The target is a phage-related protein from Mycobacteriaceae.

Target sequence: MKQIAWAGRALEDLKGFPREIVQRAGYQLFLLQTGELPKGAKPMPRIGSGCLELVVNGNGTWFRLLVAPNVDADTIWVLHCFQKKTNQTAAGDIQLAQQRLRQIP

Starting binder sequence: EKEVEEFINSIDDPKDRALLKQAYELLKEGKIKGNPERQAFVFSFVKKNNLSKKETYKIWFIVILL

Co-folded model of the target and the binder:
């Protein structure tokens, strides 16, 4: 079972979401830890090879987690957690995820 | 801490609630402070107690809340 590592403020940002969202996001991360792919996970090669966007919905509000599941063999990095403002991930969110990915030792 | 207690108290099954409370108390007594160390605790606790996936996730969620 892989570990989760949190880049920058990703964990603190996630904990600021509604409790239902935190629970649903945690479950998708747990699936990744066990080697399963959450439904609706989308490849995000603009961030980096193998990176994914996880989608979490709570009461009509949409949240996204940008993750790097393959930085090493035993770790999934959560790069950025945010509320969706459009159907597409904004350029600023991608750039932050890219920056945080580059800062991983 | 208050969020963890609220989550545990929201669990309907008394066996699950007791299990989660036990895991939480061990995390506190062991002064396990770092997120990686807390995750390692979960892996060990799950193996020692032969927990199901559902039980494992609930304990994992405590680590997220901490």

All structures and binding effects described here come from computation, and none has been measured at the bench.

## Design 1: Q39I

In the starting binder, which is the first reference, Gln39 on helix 3 lies against target Gln3 and Ile4 and hydrogen bonds to the Ile4 backbone. Replacing it with isoleucine gives a large predicted loss. The model cannot place the variant reliably, so its contacts are unknown. An isoleucine side chain cannot hydrogen bond, which probably costs the binder an anchor on this target strand.

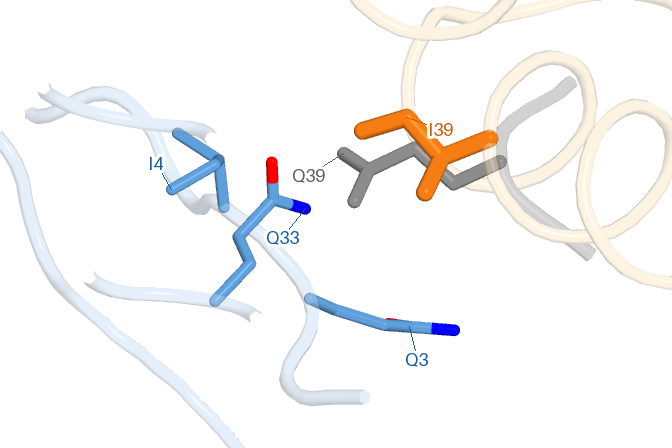
Q39I overlaid on the reference pose near target Gln3, Ile4 and Gln33, with the old side chain gray, the new one orange and target residues blue. These views use one predicted model apiece and draw its polar contacts as dashes; the description keeps to bonds found in a majority of the models.

## Design 2: F61Q

Glutamine replaces Phe61 on binder helix 4, whose ring rests on Arg19, Val22 and Gln23 of a target helix. By the model, this design is much less likely to bind. No dependable complex emerges, perhaps because a polar amide is a poor cover for Val22 and the nonpolar parts of its neighbors.

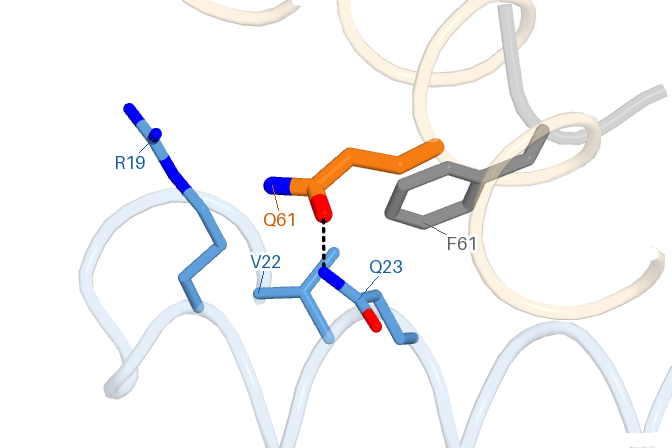
F61Q beside target Arg19, Val22 and Gln23.

## Design 3: I64V

Ile64, also on binder helix 4, only grazes target Leu11, Lys15, Val22 and Gly26, and valine shortens it by one carbon. Predicted affinity is far lower, and the binder's placement becomes uncertain. Such light contacts do not explain so large an effect, though isoleucine may fill space that valine leaves open.

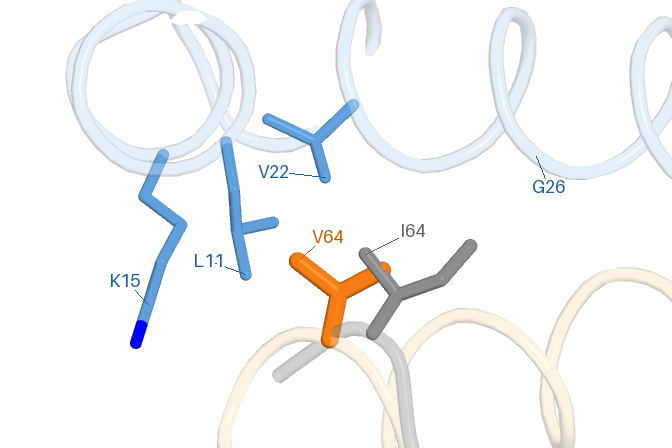
I64V among target Leu11, Lys15, Val22 and Gly26.

## Design 4: Y57F

Tyr57 on binder helix 4 lies across target Gly26, Tyr27 and Phe30 and hydrogen bonds to the backbone of Gln23. Removing its hydroxyl brings a predicted gain, and this design becomes the reference. Phe57 keeps the ring contacts and now rests against Gln23 without the bond. A helical backbone already has hydrogen bond partners of its own, so the hydroxyl may not have repaid the cost of leaving water.

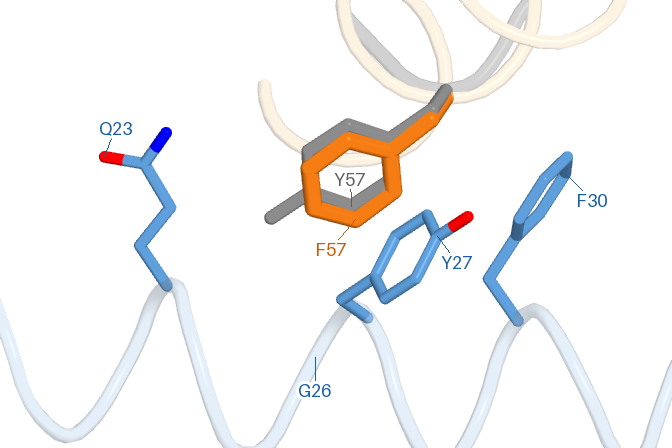
Y57F against target Gln23, Gly26, Tyr27 and Phe30.

## Design 5: Q39N + F61R

Asparagine shortens binder Gln39, which bonds to the backbone of target Ile4, while arginine replaces the Phe61 ring over target Arg19, Val22 and Gln23. The predicted loss is large, and the model settles on no trustworthy arrangement. Asparagine may fall short of the strand, and arginine may be repelled by Arg19, but the two effects cannot be separated.

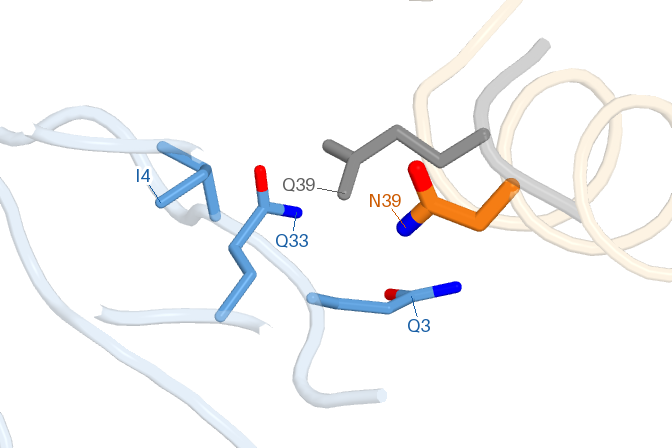
Q39N overlaid on the reference pose, with target Gln3, Ile4 and Gln33.

## Design 6: F61Y

This substitution adds a hydroxyl to binder Phe61, where it meets target Arg19, Val22 and Gln23. Predicted affinity is about the same, so the reference stays. Tyr61 still covers Val22 and Gln23 and adds a hydrogen bond to the Gln23 backbone, but gives up close contact with Arg19. The retained ring probably does most of the work.

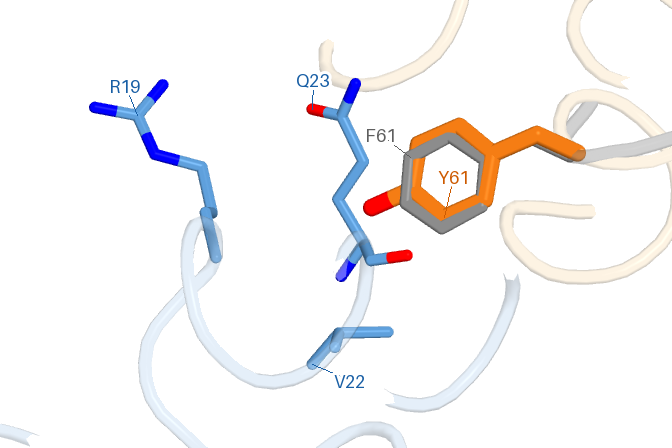
F61Y with target Arg19, Val22 and Gln23.

## Design 7: A40K

Ala40 on binder helix 3, in faint contact with target Gln3, becomes lysine. The model finds the design neither more nor less likely to bind, and it is not kept. Lys40 also just brushes Gln3, suggesting room for a long side chain at this edge. Elsewhere, binder Asn35 gains a hydrogen bond to target Trp6, and binder Gln39 loses its packing against Gln3.

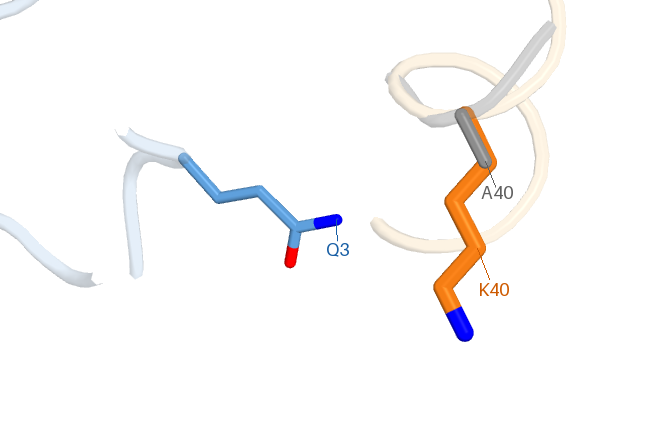
A40K next to target Gln3.

## Design 8: F57T

Threonine replaces binder Phe57, the ring spanning target Gln23, Gly26, Tyr27 and Phe30. Predicted affinity falls sharply, with no reliable bound structure to inspect. Glycine has no side chain, so Gly26 likely leaves a hollow beside the two target aromatics that a broad ring can cover and a small, polar threonine cannot.

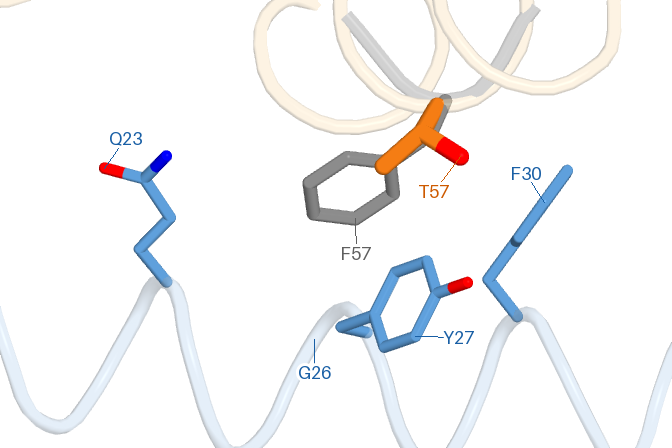
F57T overlaid on the reference pose, facing target Gln23, Gly26, Tyr27 and Phe30.

## Design 9: K53R + F61Y

Lys53 on binder helix 4 leans on target Phe30 and forms a salt bridge with target Glu36. It becomes arginine, while binder Phe61, over target Arg19, Val22 and Gln23, again becomes tyrosine. There is no clear predicted gain or loss, and the reference holds. Arg53 keeps both of the lysine's interactions, and Tyr61 behaves as in design 6. Either long, positive side chain seems to suit position 53.

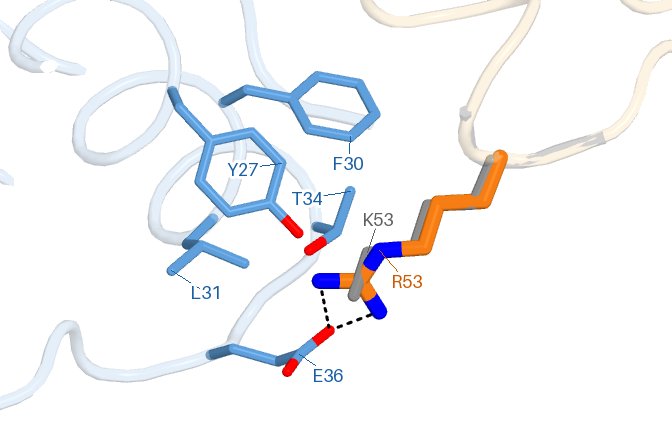
K53R near target Tyr27, Phe30, Leu31, Thr34 and Glu36.

## Design 10: E3V

Valine replaces Glu3 on binder helix 1, which has only glancing contact with target Arg19. Predicted affinity stays level, and the substitution is not carried forward. Val3 is just as peripheral, and a salt bridge from binder Glu6 to Arg19 disappears. That charge pair appears to contribute little.

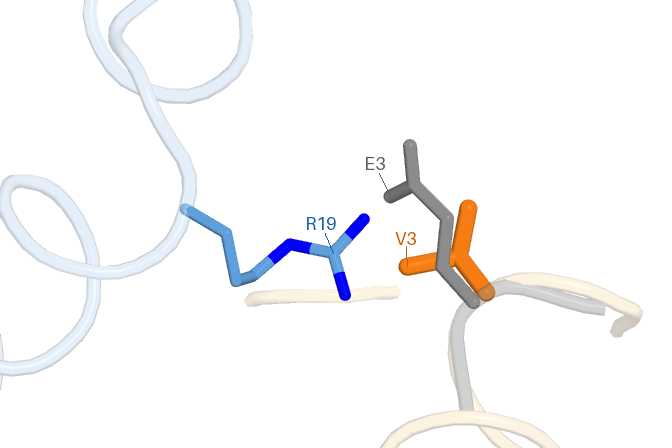
E3V beside target Arg19.

## Design 11: P36H

Pro36 on binder helix 3 sits at the fringe of target Gln3 and is changed to histidine. By the model, the design is about as likely to bind as the reference, which remains in place. His36 both presses against Gln3 and hydrogen bonds to it. The added contact may only offset the cost of taking these polar groups out of water.

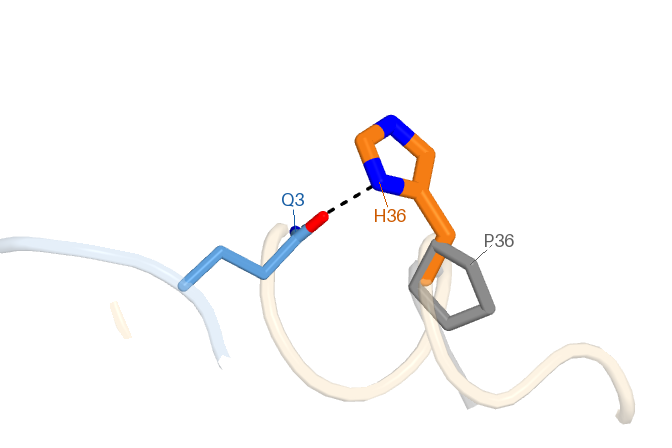
P36H with target Gln3.

## Design 12: F61I + L66I

Isoleucine replaces both binder Phe61, over target Arg19, Val22 and Gln23, and the binder's terminal Leu66, whose backbone hydrogen bonds to target Lys15. The pair leaves predicted affinity essentially unchanged and is not kept.

Ile61 contacts target Gln23 and Gly26, both of which binder Phe57 gives up, and Ile66 only skims Lys15. Binder Glu3 gains a salt bridge to Arg19, binder Phe7 reaches Gln23, and binder Asn35 bonds to target Trp6. Position 61 may need hydrophobic bulk more than a ring, although these rearrangements could mask a cost.

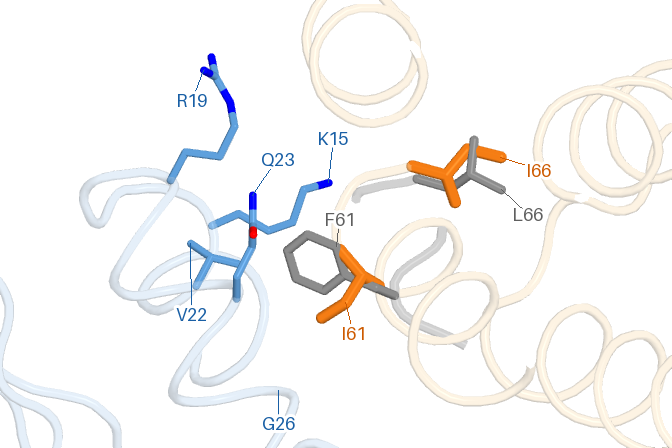
F61I + L66I along target Lys15, Arg19, Val22, Gln23 and Gly26.

## Design 13: L65A

Leu65, at the end of binder helix 4, makes slight contact with target Lys15 and Arg19. Trimming it to alanine produces a large predicted loss and leaves the binding mode unresolved. As with Ile64, the direct contacts do not account for this. Leucine may help hold the end of the helix in position.

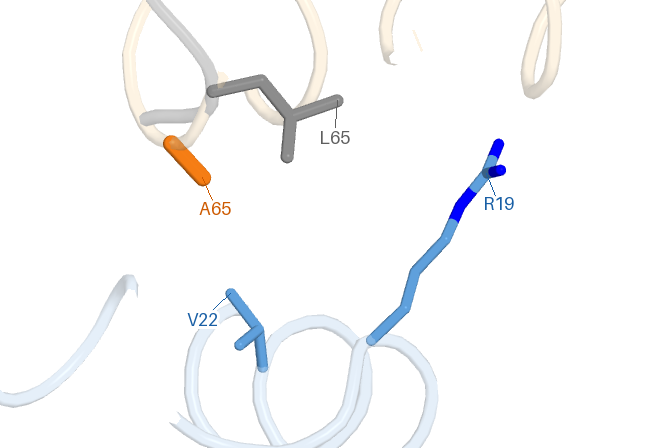
L65A near target Arg19 and Val22.

## Design 14: F43Q

Glutamine replaces Phe43 on binder helix 3, which in the reference rests on target Met1. Predicted affinity is higher, and the new reference carries Y57F + F43Q. Gln43 hydrogen bonds to the Met1 backbone, while binder Trp60 gains contact with target Met1 and Leu29. An amide plausibly suits the available backbone at this end of the target better than a ring does.

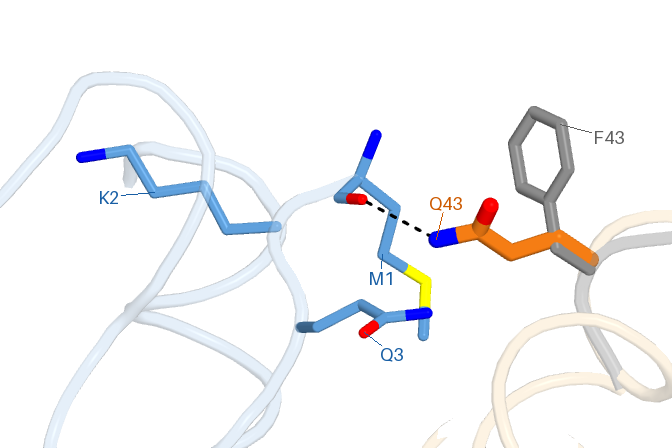
F43Q beside target Met1, Lys2 and Gln3.

## Design 15: P36F + W60F

In this reference, the backbone of binder Pro36 hydrogen bonds to target Gln3. Trp60 on binder helix 4 contacts target Met1, Ile4, Gly26, Leu29, Phe30 and Gln33, with a hydrogen bond to Gln33. Changing both to phenylalanine gives a large predicted gain, and the pair joins the reference.

Phe36 lies against Gln3, and Phe60 keeps Ile4, Phe30 and Gln33. Both old hydrogen bonds go, but binder Asn35 forms one to the backbone of target Ile4. The smaller ring at 60 may let helix 3 sit better along the strand, or the new ring at 36 may supply useful packing. Neither substitution is tried alone, so the credit belongs to the pair.

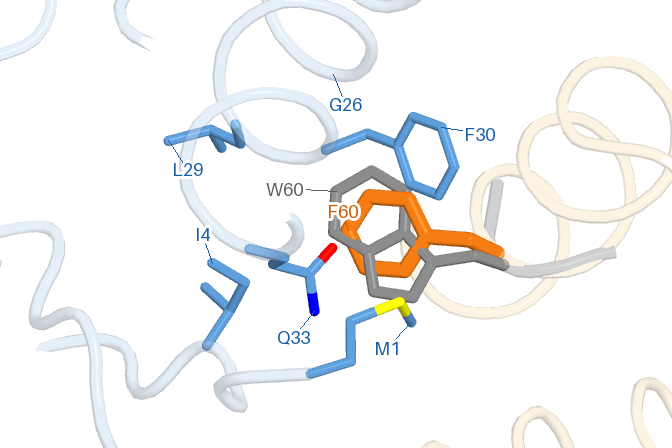
W60F among target Met1, Ile4, Gly26, Leu29, Phe30 and Gln33.

## Design 16: I11L + Q43M

Leucine replaces Ile11, a binder loop residue with no lasting target contact, and methionine replaces binder Gln43, which bonds to the backbone of target Met1. The model rates this design less likely to bind. Met43 touches Met1 without the hydrogen bond, and binder Asn35 loses its bond to target Ile4. Leu11 still has no stable contact, making position 43 the likelier cause.

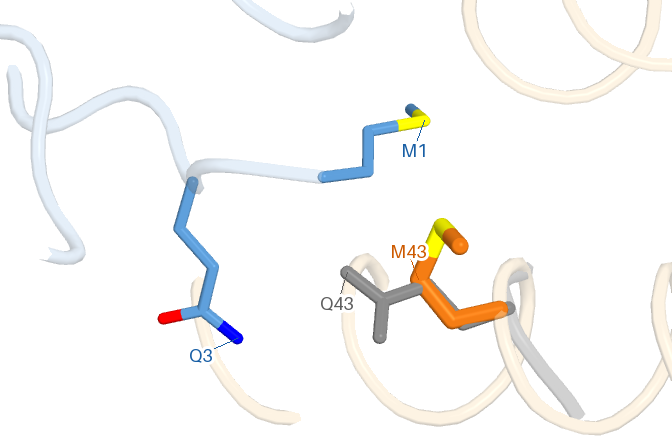
Q43M with target Met1 and Gln3.

## Design 17: F61Y

Tyrosine is tried in the current reference, where binder Phe61 rests on target Val22 and Gln23. Predicted affinity hardly moves, and phenylalanine stays. Tyr61 covers the same residues, this time without the backbone hydrogen bond of design 6. The hydroxyl seems to add little whether or not it finds a partner.

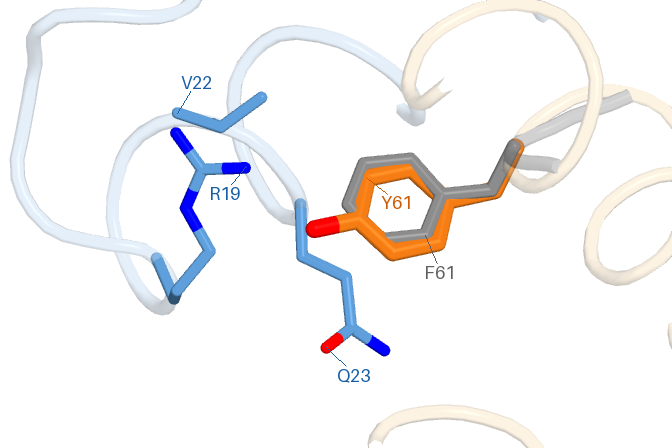
F61Y facing target Arg19, Val22 and Gln23.

## Design 18: I11L + F61Y

Binder Ile11, which lacks a consistent target contact, becomes leucine, and binder Phe61, on target Val22 and Gln23, becomes tyrosine. Binding is about equally likely by the model, so the reference is unchanged. Contacts at both positions stay the same, while binder Glu6 gains a salt bridge to target Arg19. Read alongside design 17, this suggests that I11L is neutral and that Q43M caused the predicted loss in design 16.

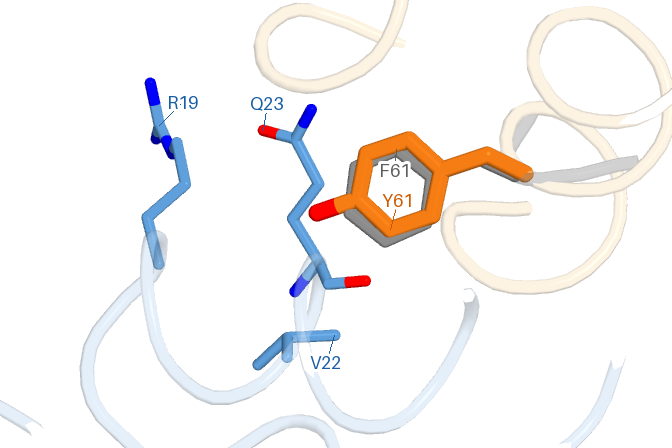
F61Y alongside target Arg19, Val22 and Gln23.

## Design 19: A40K + T56K

Lysines replace binder Ala40, which brushes target Gln3, and Thr56 on binder helix 4, which sits against target Phe30. Predicted affinity is lower, and the pair is dropped. Each lysine keeps its predecessor's contact, but the bond from binder Asn35 to the target Ile4 backbone is lost. A40K alone is neutral in an earlier reference, so suspicion falls on T56K, which puts a charge by Phe30 and close to binder Lys53. The different background leaves this uncertain.

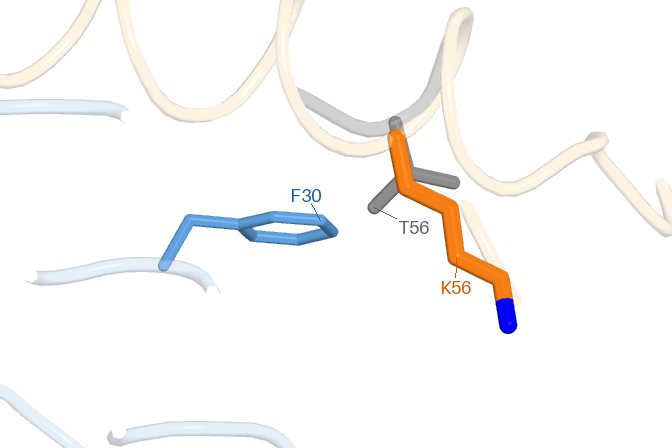
T56K against target Phe30.

## The resulting binder

The best design overall is design 15, which carries P36F + F43Q + Y57F + W60F. By the model, it is much more likely to bind than the starting binder, and its interface is predicted with confidence.

Final binder sequence: EKEVEEFINSIDDPKDRALLKQAYELLKEGKIKGNFERQAFVQSFVKKNNLSKKETFKIFFIVILL

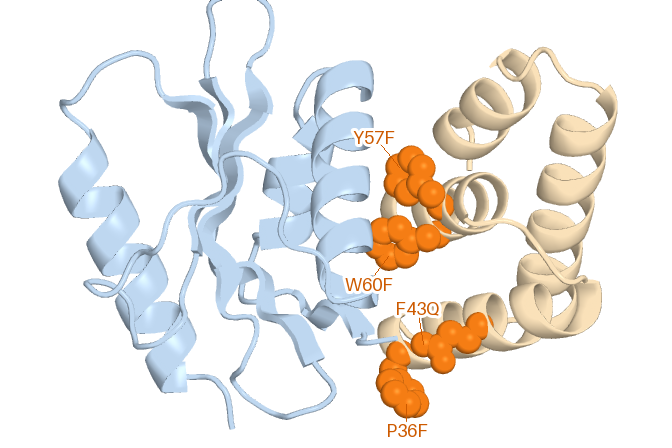
The whole final complex, with the target pale blue, the binder pale orange and the side chains that differ from the start as orange spheres.

## What the target wants from a binder

The predictions favor a hydrophobic face on binder helix 4. Phenylalanine at 57, over target Gly26, Tyr27 and Phe30, does better than tyrosine and far better than threonine. Phenylalanine at 60 meets target Ile4, Phe30 and Gln33, and is favored together with phenylalanine at binder position 36. Position 61, on target Val22 and Gln23, accepts phenylalanine, tyrosine or, alongside L66I, isoleucine. At 53, either lysine or arginine pairs with target Glu36.

From binder helix 3, the predictions favor amide side chains that hydrogen bond to the target backbone: Asn35 and Gln39 to Ile4, and Gln43 to Met1. Binder positions 3, 11 and probably 40 are more permissive, and salt bridges to target Arg19 bring no evident predicted gain.

The model argues against hydrophobic replacements at binder positions 39 and 43, glutamine at 61, and smaller side chains at 64 and 65, however light their contacts look. Asparagine at 39, arginine at 61 and lysine at 56 are also suspect, though each appears only in a pair.